# Designing a minibinder for SdhE

The binder covers a mostly helical surface of the FAD assembly factor SdhE from Marinicella. Aromatic and other nonpolar side chains lie there alongside a few charged residues and a loop containing serine, glycine and glutamine. The binder is a 91-residue helical miniprotein that meets this surface mainly with its second helix.

Target sequence (possibly a single domain of the protein): METANHDRIGYFRWRCRRGMKELDFVLNGFLDQCWNGLNTEDKKLLDELLEEQDMQLWYWMSGQQQPQDPDINALVKQICAAGYHQK

Starting binder sequence: SEEEVRRLELLLEYIRKAVRRVEKGEATSNQMENLITRINFAIIIAIFLIQEVEEDEEMDVKLLIKLNRMLKELKVYLPKVKRILEEFRNQ

Modelled complex:
């Protein structure tokens, strides 16, 4: 049941509403650009990433820290690269 | 908000220092990859803040000019670091 909701973009848009407007913008930009290319494993990884606190996401995206998990690290890089294409 | 602008300013200062180290050959490939991610992030934030200022009832033109200058600077750094990293890997 929850897994089916976790496959919908609306669920992820709700999860991407953070306390920092910069993170909101970056994460929603990623969904706008990349949602149609995400497979089930990608969505599980994104769900895992979004469990982190805002300051941890900030440290990873700003390059102050790198995630130890290489899959999470690659996802963070993809998120930051995708937002670059917005107007 | 002023808090958001200050965070971008601090991030840009770090980027400037890191780019100088890259230009001097003092950065590892991992450090250059991390810097590219940081520059990409700063570009997104600059774009966000420019949009926020443009949508404000009382558009702060001085801030808009400042943010556009920061964005332009970041857009110079991104391909420079990418090119240096590519050259480093090709030896």
């Amino acid at each position: 049941m929850e897994t089916a909701n976790h496959d919908r973009i609306g669920y992820f848009r709700w999860r991407c509403r953070r306390g920092m407007k910069e993170l909101d913008f970056v994460l929603n930009g990623f969904l706008d650009q990349c949602w149609n290319g995400l497979n089930t494993e990608d969505k599980k990884l994104l769900d895992e990433l979004l469990e982190e606190q805002d300051m941890q996401l900030w440290y990873w995206m700003s390059g102050q820290q790198q995630p130890q998990d290489p899959d999470i690290n690659a996802l963070v890089k993809q998120i930051c690269a995708a937002g670059y294409h917005q107007k | 908000s002023e808090e958001e602008v200050r965070r971008l300013e601090l991030l840009l200062e770090y980027i400037r220092k890191a780019v100088r180290r890259v230009e001097k050959g003092e950065a590892t490939s991992n450090q250059m990859e991390n810097l590219i991610t940081r520059i990409n992030f700063a570009i997104i934030i600059a774009i966000f803040l420019i949009q926020e200022v443009e949508e404000d009832e009382e558009m702060d033109v001085k801030l808009l000019i400042k943010l556009n200058r920061m964005l332009k600077e970041l857009k110079v750094y991104l391909p420079k670091v990418k090119r240096i990293l590519e050259e480093f890997r090709n030896q």

All structures and effects described here come from computation, not from experiment.

In the starting design, binder Phe41, Ile44, Ile45 and Phe48 line helix 2 and face a patch that includes target Phe25, Val26, Trp58, Met61 and Cys80. Earlier in that helix, binder Asn30, Asn34 and Arg38 hydrogen-bond to the target loop running from Ser62 to Gln66. From helix 1, binder Arg7 forms a salt bridge with target Glu22. Each mutant below is made from the best design so far and compared with it.

## 1. Tyr14→Leu

Tyr14→Leu, in binder helix 1, comes out ahead in the prediction and is carried forward. The tyrosine makes no steady contact with the target, whereas the leucine packs against target Gln64. Binder Glu4 also gains a contact with target Lys21, while binder Arg38 stops packing against target Gly63. The smaller aliphatic side chain may fit more easily beside the target loop.

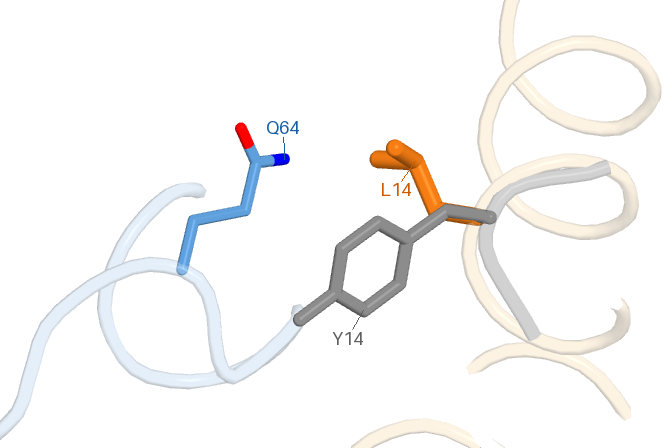
Tyr14→Leu beside target Gln64, with the old side chain in gray, the new one in orange and the target in blue. Only one of the repeated predictions is pictured each time, with dashes for its possible hydrogen bonds; a bond that most other predictions lack is treated as absent in the text.

## 2. Phe48→Asp

Predicted binding is greatly reduced by Phe48→Asp, in helix 2. The phenylalanine lies against target Lys21 and Phe25, but the mutant cannot be placed on the target with confidence. A short carboxylate is probably a poor substitute for a ring covering nonpolar surface, even with a lysine nearby.

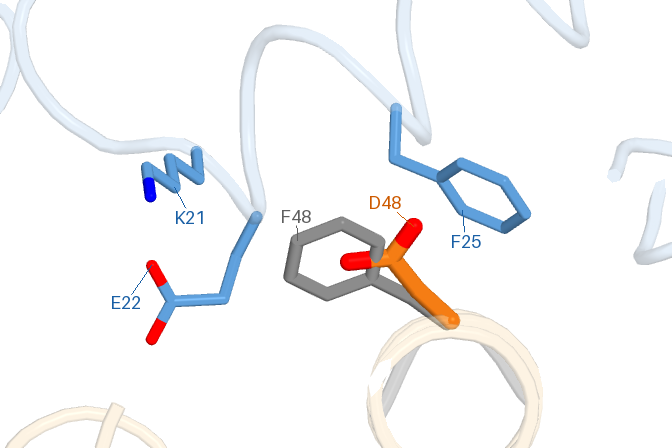
Phe48→Asp, laid onto the earlier design's pose, with target Lys21, Glu22 and Phe25.

## 3. Arg7→Lys

Arg7→Lys, in helix 1, is computed to be unfavorable. The arginine packs against target Met20 and Trp58 and pairs with Glu22, while the lysine retains only the Trp58 contact. Contacts from binder Glu4 to target Lys21 and from binder Asn34 to target Gln66 also go. Positive charge alone seems insufficient without arginine's reach and flat guanidinium group.

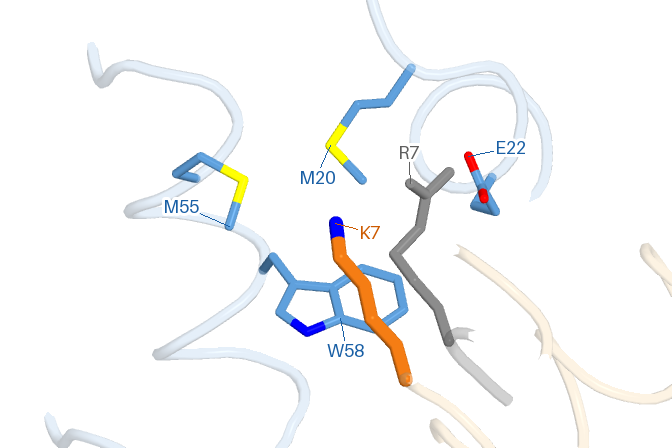
Arg7→Lys with target Met20, Glu22, Met55 and Trp58.

## 4. Ile44→Phe

With Ile44→Phe, the mutant falls far behind in the prediction. Midway along helix 2, the isoleucine touches target Phe25, Val26, Cys80 and Gly83. The phenylalanine keeps Phe25 and Gly83 but loses Val26 and Cys80, although binder Arg38 regains its packing against target Gly63. The rigid ring may be too bulky to settle into this recess.

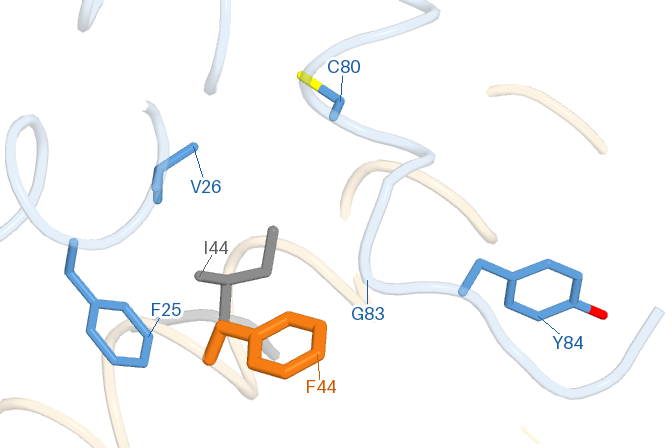
Ile44→Phe with target Phe25, Val26, Cys80, Gly83 and Tyr84.

## 5. Arg7→Ile

Arg7→Ile is expected to reduce affinity sharply. No reliable binding pose emerges to replace the one in which arginine meets target Met20, Trp58 and Glu22. Isoleucine is short, branched and uncharged, so it cannot form the salt bridge and probably struggles to reach the nonpolar partners.

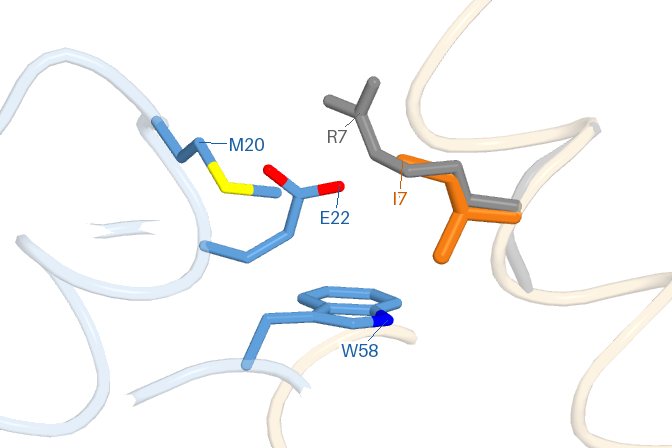
Arg7→Ile, laid onto the earlier design's pose, with target Met20, Glu22 and Trp58.

## 6. Ile44→Leu

Ile44→Leu is expected to enhance affinity, and it joins Leu14 in the best design so far. The leucine keeps target Val26, Cys80 and Gly83 while giving up Phe25. Binder Asn40 gains a contact with target Ala81, and binder Glu4 loses its contact with target Lys21. The two side chains have the same volume, so the benefit may come from moving the branch away from the backbone, which also suits a helix.

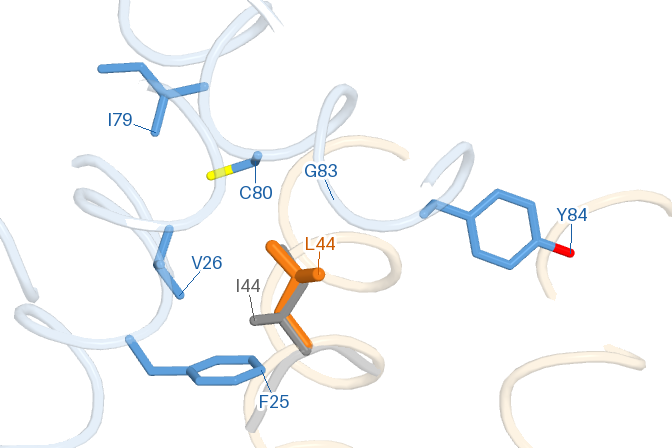
Ile44→Leu with target Phe25, Val26, Ile79, Cys80, Gly83 and Tyr84.

## 7. Phe41→Leu

Phe41→Leu is computed to be strongly unfavorable. The phenylalanine sits at the center of the interface, among target Leu23, Val26, Trp58, Met61, Ser62 and Cys80. Leucine no longer reaches Leu23 or Trp58, and neighboring binder Asn40 comes away from target Cys80 and Ala81. Target Lys77 trades its salt bridge with binder Glu33 for a hydrogen bond with binder Asn34. This pocket appears to need the full aromatic ring.

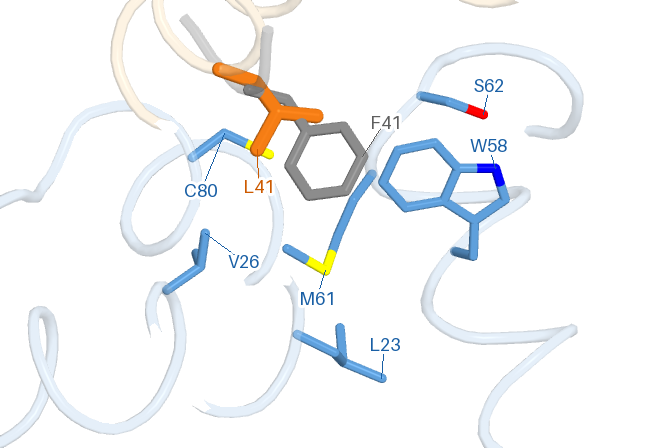
Phe41→Leu with target Leu23, Val26, Trp58, Met61, Ser62 and Cys80.

## 8. Asn40→Met

Asn40→Met, in helix 2, leaves the mutant behind in the prediction. The asparagine rests on target Cys80 and Ala81, whereas the methionine touches Ala81 and Tyr84. Binder Phe41 also loses target Leu23. The longer side chain may disturb the seating of the adjacent ring, offsetting any benefit from added hydrophobicity.

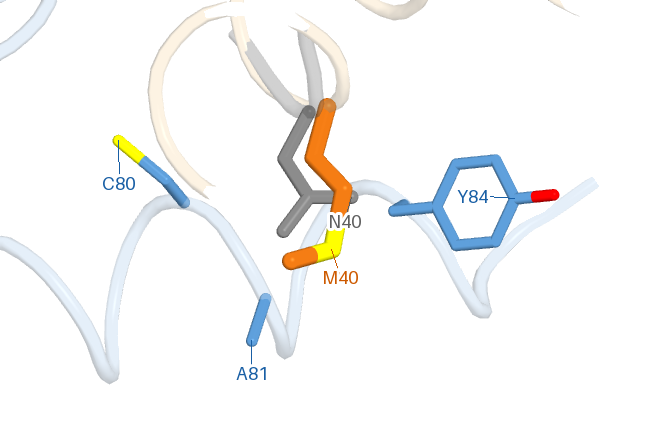
Asn40→Met with target Cys80, Ala81 and Tyr84.

## 9. Phe48→Asp

Made this time in the design carrying Leu44, Phe48→Asp again greatly reduces predicted binding. Here the phenylalanine covers target Lys21, Glu22 and Phe25, and the aspartate mutant again has no dependable pose. Besides removing the ring, the change would bring a negative charge near Glu22, which may add to the cost.

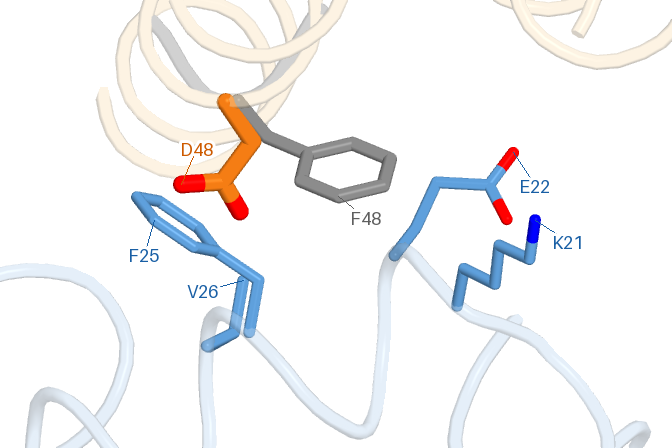
Phe48→Asp, laid onto the earlier design's pose, with target Lys21, Glu22, Phe25 and Val26.

## 10. Arg38→Glu

A large loss of affinity is expected from Arg38→Glu, in helix 2. The arginine packs against target Ser62 and Gly63 and hydrogen-bonds to their backbone. With glutamate, the placement of the binder becomes uncertain. A carboxylate cannot donate hydrogen bonds to backbone carbonyls and may be repelled by them.

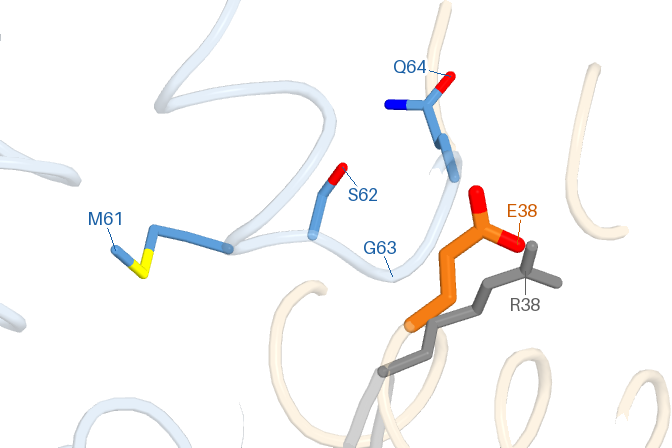
Arg38→Glu with target Met61, Ser62, Gly63 and Gln64.

## 11. Glu4→Trp

Glu4→Trp, near the start of helix 1, comes out behind in the prediction. The glutamate touches target Glu22 despite their like charges. Tryptophan packs against target Met20, Glu22, Leu23 and Trp58, and both it and binder Ser1 hydrogen-bond to Glu22. However, binder Arg7 loses target Met20 and its salt bridge, and binder Ile45 loses target Trp58. The new ring seems to displace interactions worth more than those it adds.

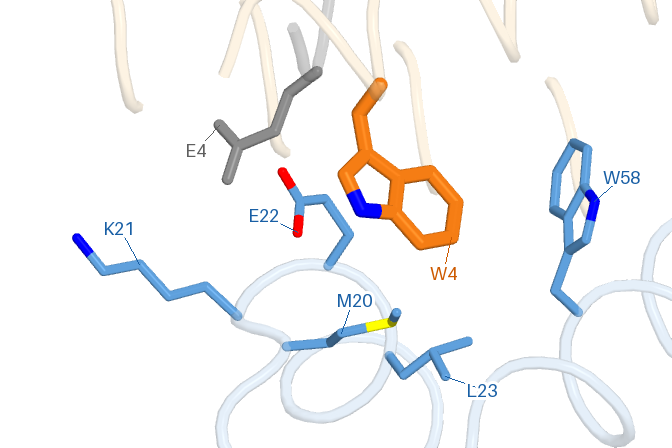
Glu4→Trp with target Met20, Lys21, Glu22, Leu23 and Trp58.

## 12. Leu44→Ala

Predicted binding is essentially unchanged by Leu44→Ala, and the leucine stays. Contacts with target Val26, Cys80 and Gly83 give way to contacts with Phe25 and Tyr84. The contacts do not fully explain why so small a residue does as well, but the position seems to tolerate spare room better than extra bulk.

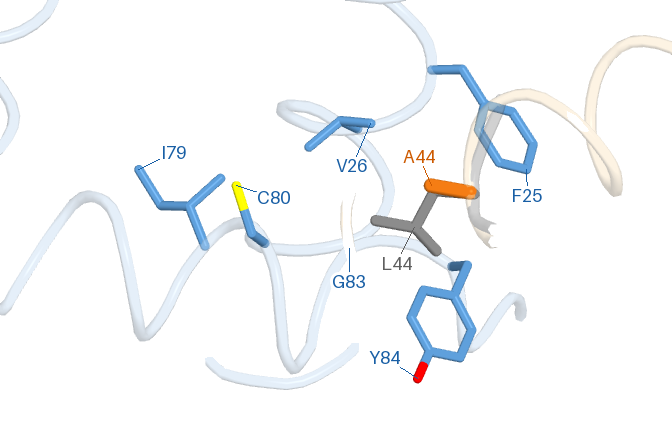
Leu44→Ala with target Phe25, Val26, Ile79, Cys80, Gly83 and Tyr84.

## 13. Asn30→Tyr

Asn30→Tyr, early in helix 2, is computed to be about neutral and is not kept. The asparagine hydrogen-bonds to target Gln66, which the tyrosine only grazes. A bond at the edge of an interface competes with water, which may be why its loss matters little.

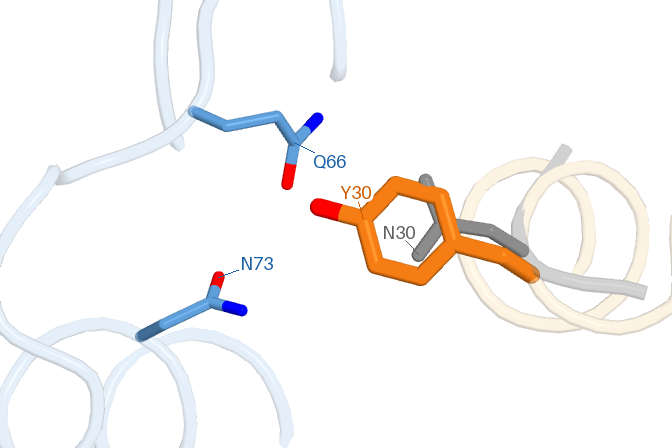
Asn30→Tyr with target Gln66 and Asn73.

## 14. Arg38→Tyr

The Arg38→Tyr mutant trails far behind in the prediction. In place of the arginine's packing and backbone hydrogen bonds at target Ser62 and Gly63, there is no trustworthy pose to examine. Arginine can bend along the loop, whereas a broad, stiff ring plausibly crowds it.

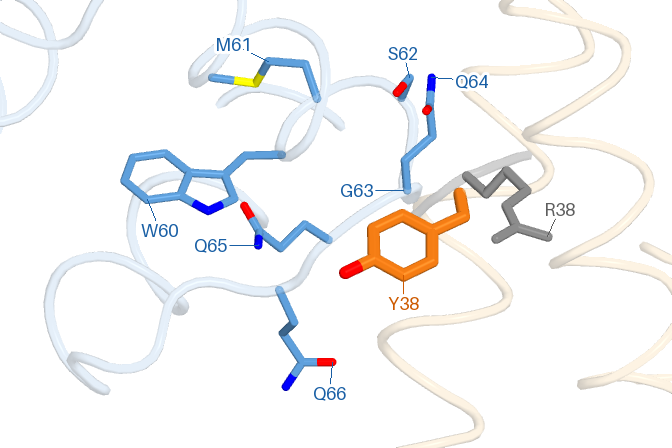
Arg38→Tyr beside the target segment from Trp60 to Gln66.

## 15. Phe48→Ser

Phe48→Ser is expected to reduce affinity. The serine still touches target Phe25 but leaves Lys21 and Glu22. Binder Glu4 picks up target Lys21 and binder Leu44 picks up target Phe25, while binder Phe41 loses target Leu23. The penalty is milder than with aspartate, suggesting that losing the ring is costly and adding negative charge makes it worse.

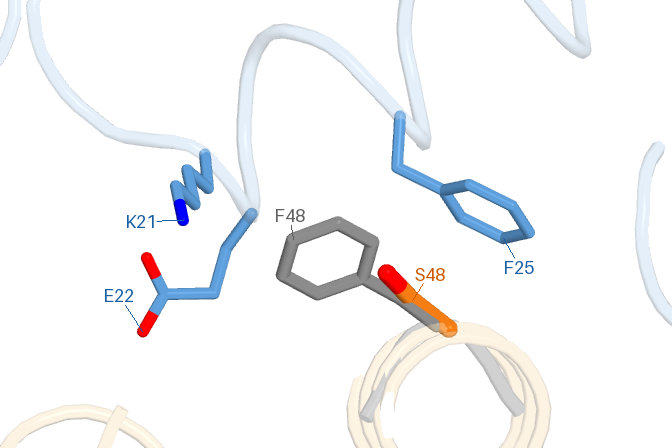
Phe48→Ser with target Lys21, Glu22 and Phe25.

## 16. Leu44→His

Leu44→His is computed to be highly unfavorable. The histidine keeps target Gly83, gains Phe25 and Tyr84, and hydrogen-bonds to the Tyr84 backbone, but it leaves Val26 and Cys80. Binder Asn40 loses target Ala81, and binder Glu4 gains target Lys21. Alanine gives up Val26 and Cys80 without penalty, so the likelier problem is accommodating a ring, as with phenylalanine.

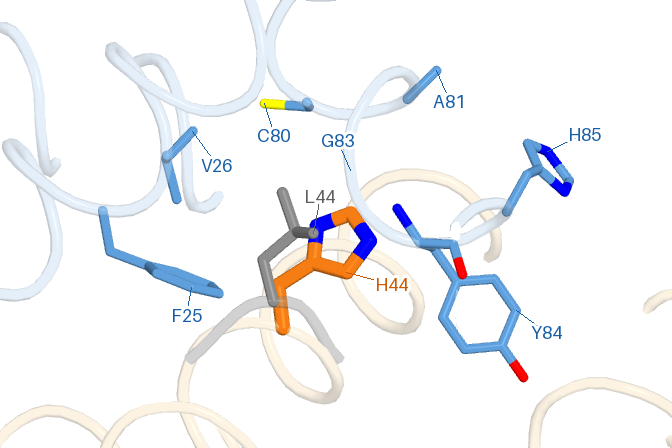
Leu44→His with target Phe25, Val26, Cys80, Gly83, Tyr84 and His85.

## 17. Lys17→Arg

Lys17→Arg, in helix 1, comes out about level in the prediction, so the lysine remains. Neither side chain makes lasting contact with the target. The change preserves the charge and appears to leave the interface undisturbed.

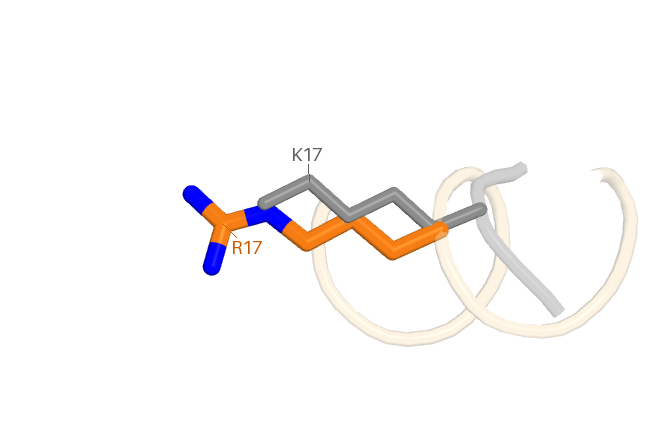
Lys17→Arg, with no target residue close enough to be drawn.

## 18. Leu11→Thr

Predicted binding drops steeply with Leu11→Thr, in helix 1. The leucine packs against target Ser62, while the threonine has no steady partner. Binder Arg7 loses target Met20, binder Arg38 loses its hydrogen bond to target Gly63, and binder Phe41 loses target Leu23, although binder Leu44 gains target Tyr84. These scattered effects suggest that Leu11 helps position both helices, a role that a small, polar, β-branched residue fills poorly.

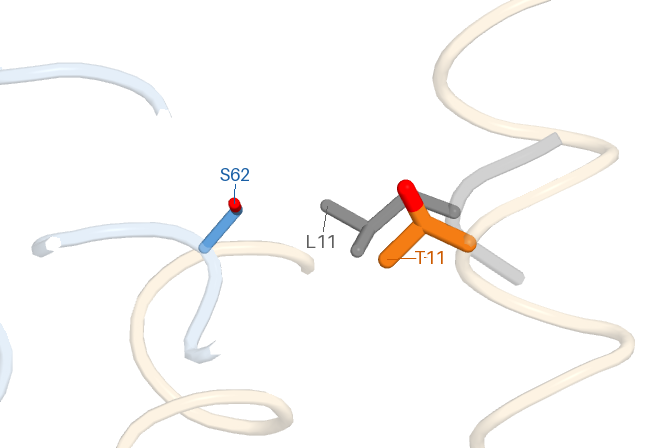
Leu11→Thr with target Ser62.

## 19. Arg38→Ala

Arg38→Ala is expected to enhance affinity greatly and is kept. The alanine still packs against target Ser62 but gives up the Gly63 contact and the backbone hydrogen bonds. Binder Thr37 now reaches target Met61. Given the results with glutamate and tyrosine, a small neutral side chain probably lets helix 2 sit more snugly against the loop, outweighing the bonds that arginine makes.

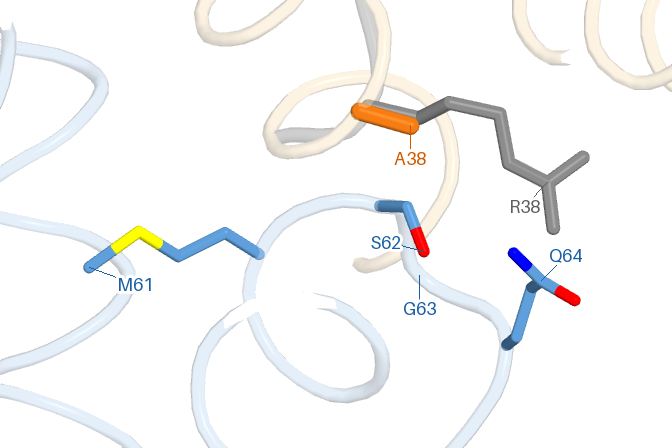
Arg38→Ala with target Met61, Ser62, Gly63 and Gln64.

## The resulting design

The best design overall carries Tyr14→Leu/Arg38→Ala/Ile44→Leu. It comes out far ahead of the starting design in the prediction, and its interface is modelled with confidence.

Final binder sequence: SEEEVRRLELLLELIRKAVRRVEKGEATSNQMENLITAINFAILIAIFLIQEVEEDEEMDVKLLIKLNRMLKELKVYLPKVKRILEEFRNQ

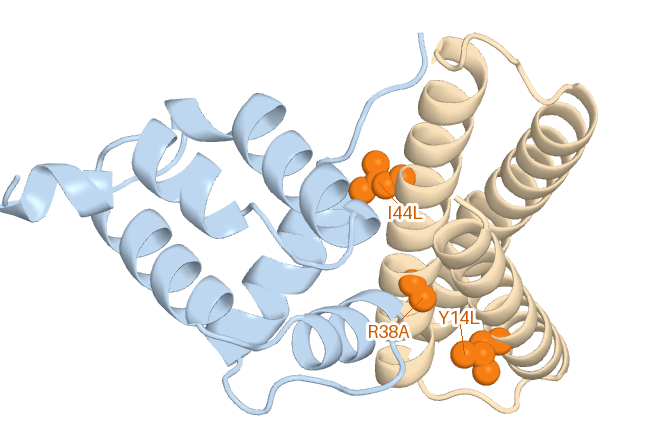
The final complex, with the target in pale blue, the binder in pale orange and the side chains that differ from the start as orange spheres.

## What this target wants from a binder

The predictions favor an interface built on two aromatic residues in binder helix 2. Phe41 fills the pocket around target Leu23, Val26, Trp58, Met61 and Cys80, and Phe48 covers target Lys21 and Phe25. Leucine at 41 and serine or aspartate at 48 all reduce predicted binding. Between them, binder position 44 favors leucine and tolerates alanine, but phenylalanine and histidine fare badly. At 40, asparagine is preferred to the longer methionine.

Beside the target loop at Ser62 to Gln64, the predictions favor alanine at binder position 38 and leucines at 11 and 14. Glutamate or tyrosine at 38 and threonine at 11 are computed to be very costly. Binder position 7 favors arginine, which both pairs with target Glu22 and packs against Met20 and Trp58, and tryptophan at position 4 appears to get in its way. Binder positions 17 and 30 are indifferent to the changes tried.

Across this surface, the predictions favor side chains sized to the available space, and they disfavor added bulk that gains a contact or hydrogen bond by unseating its neighbors.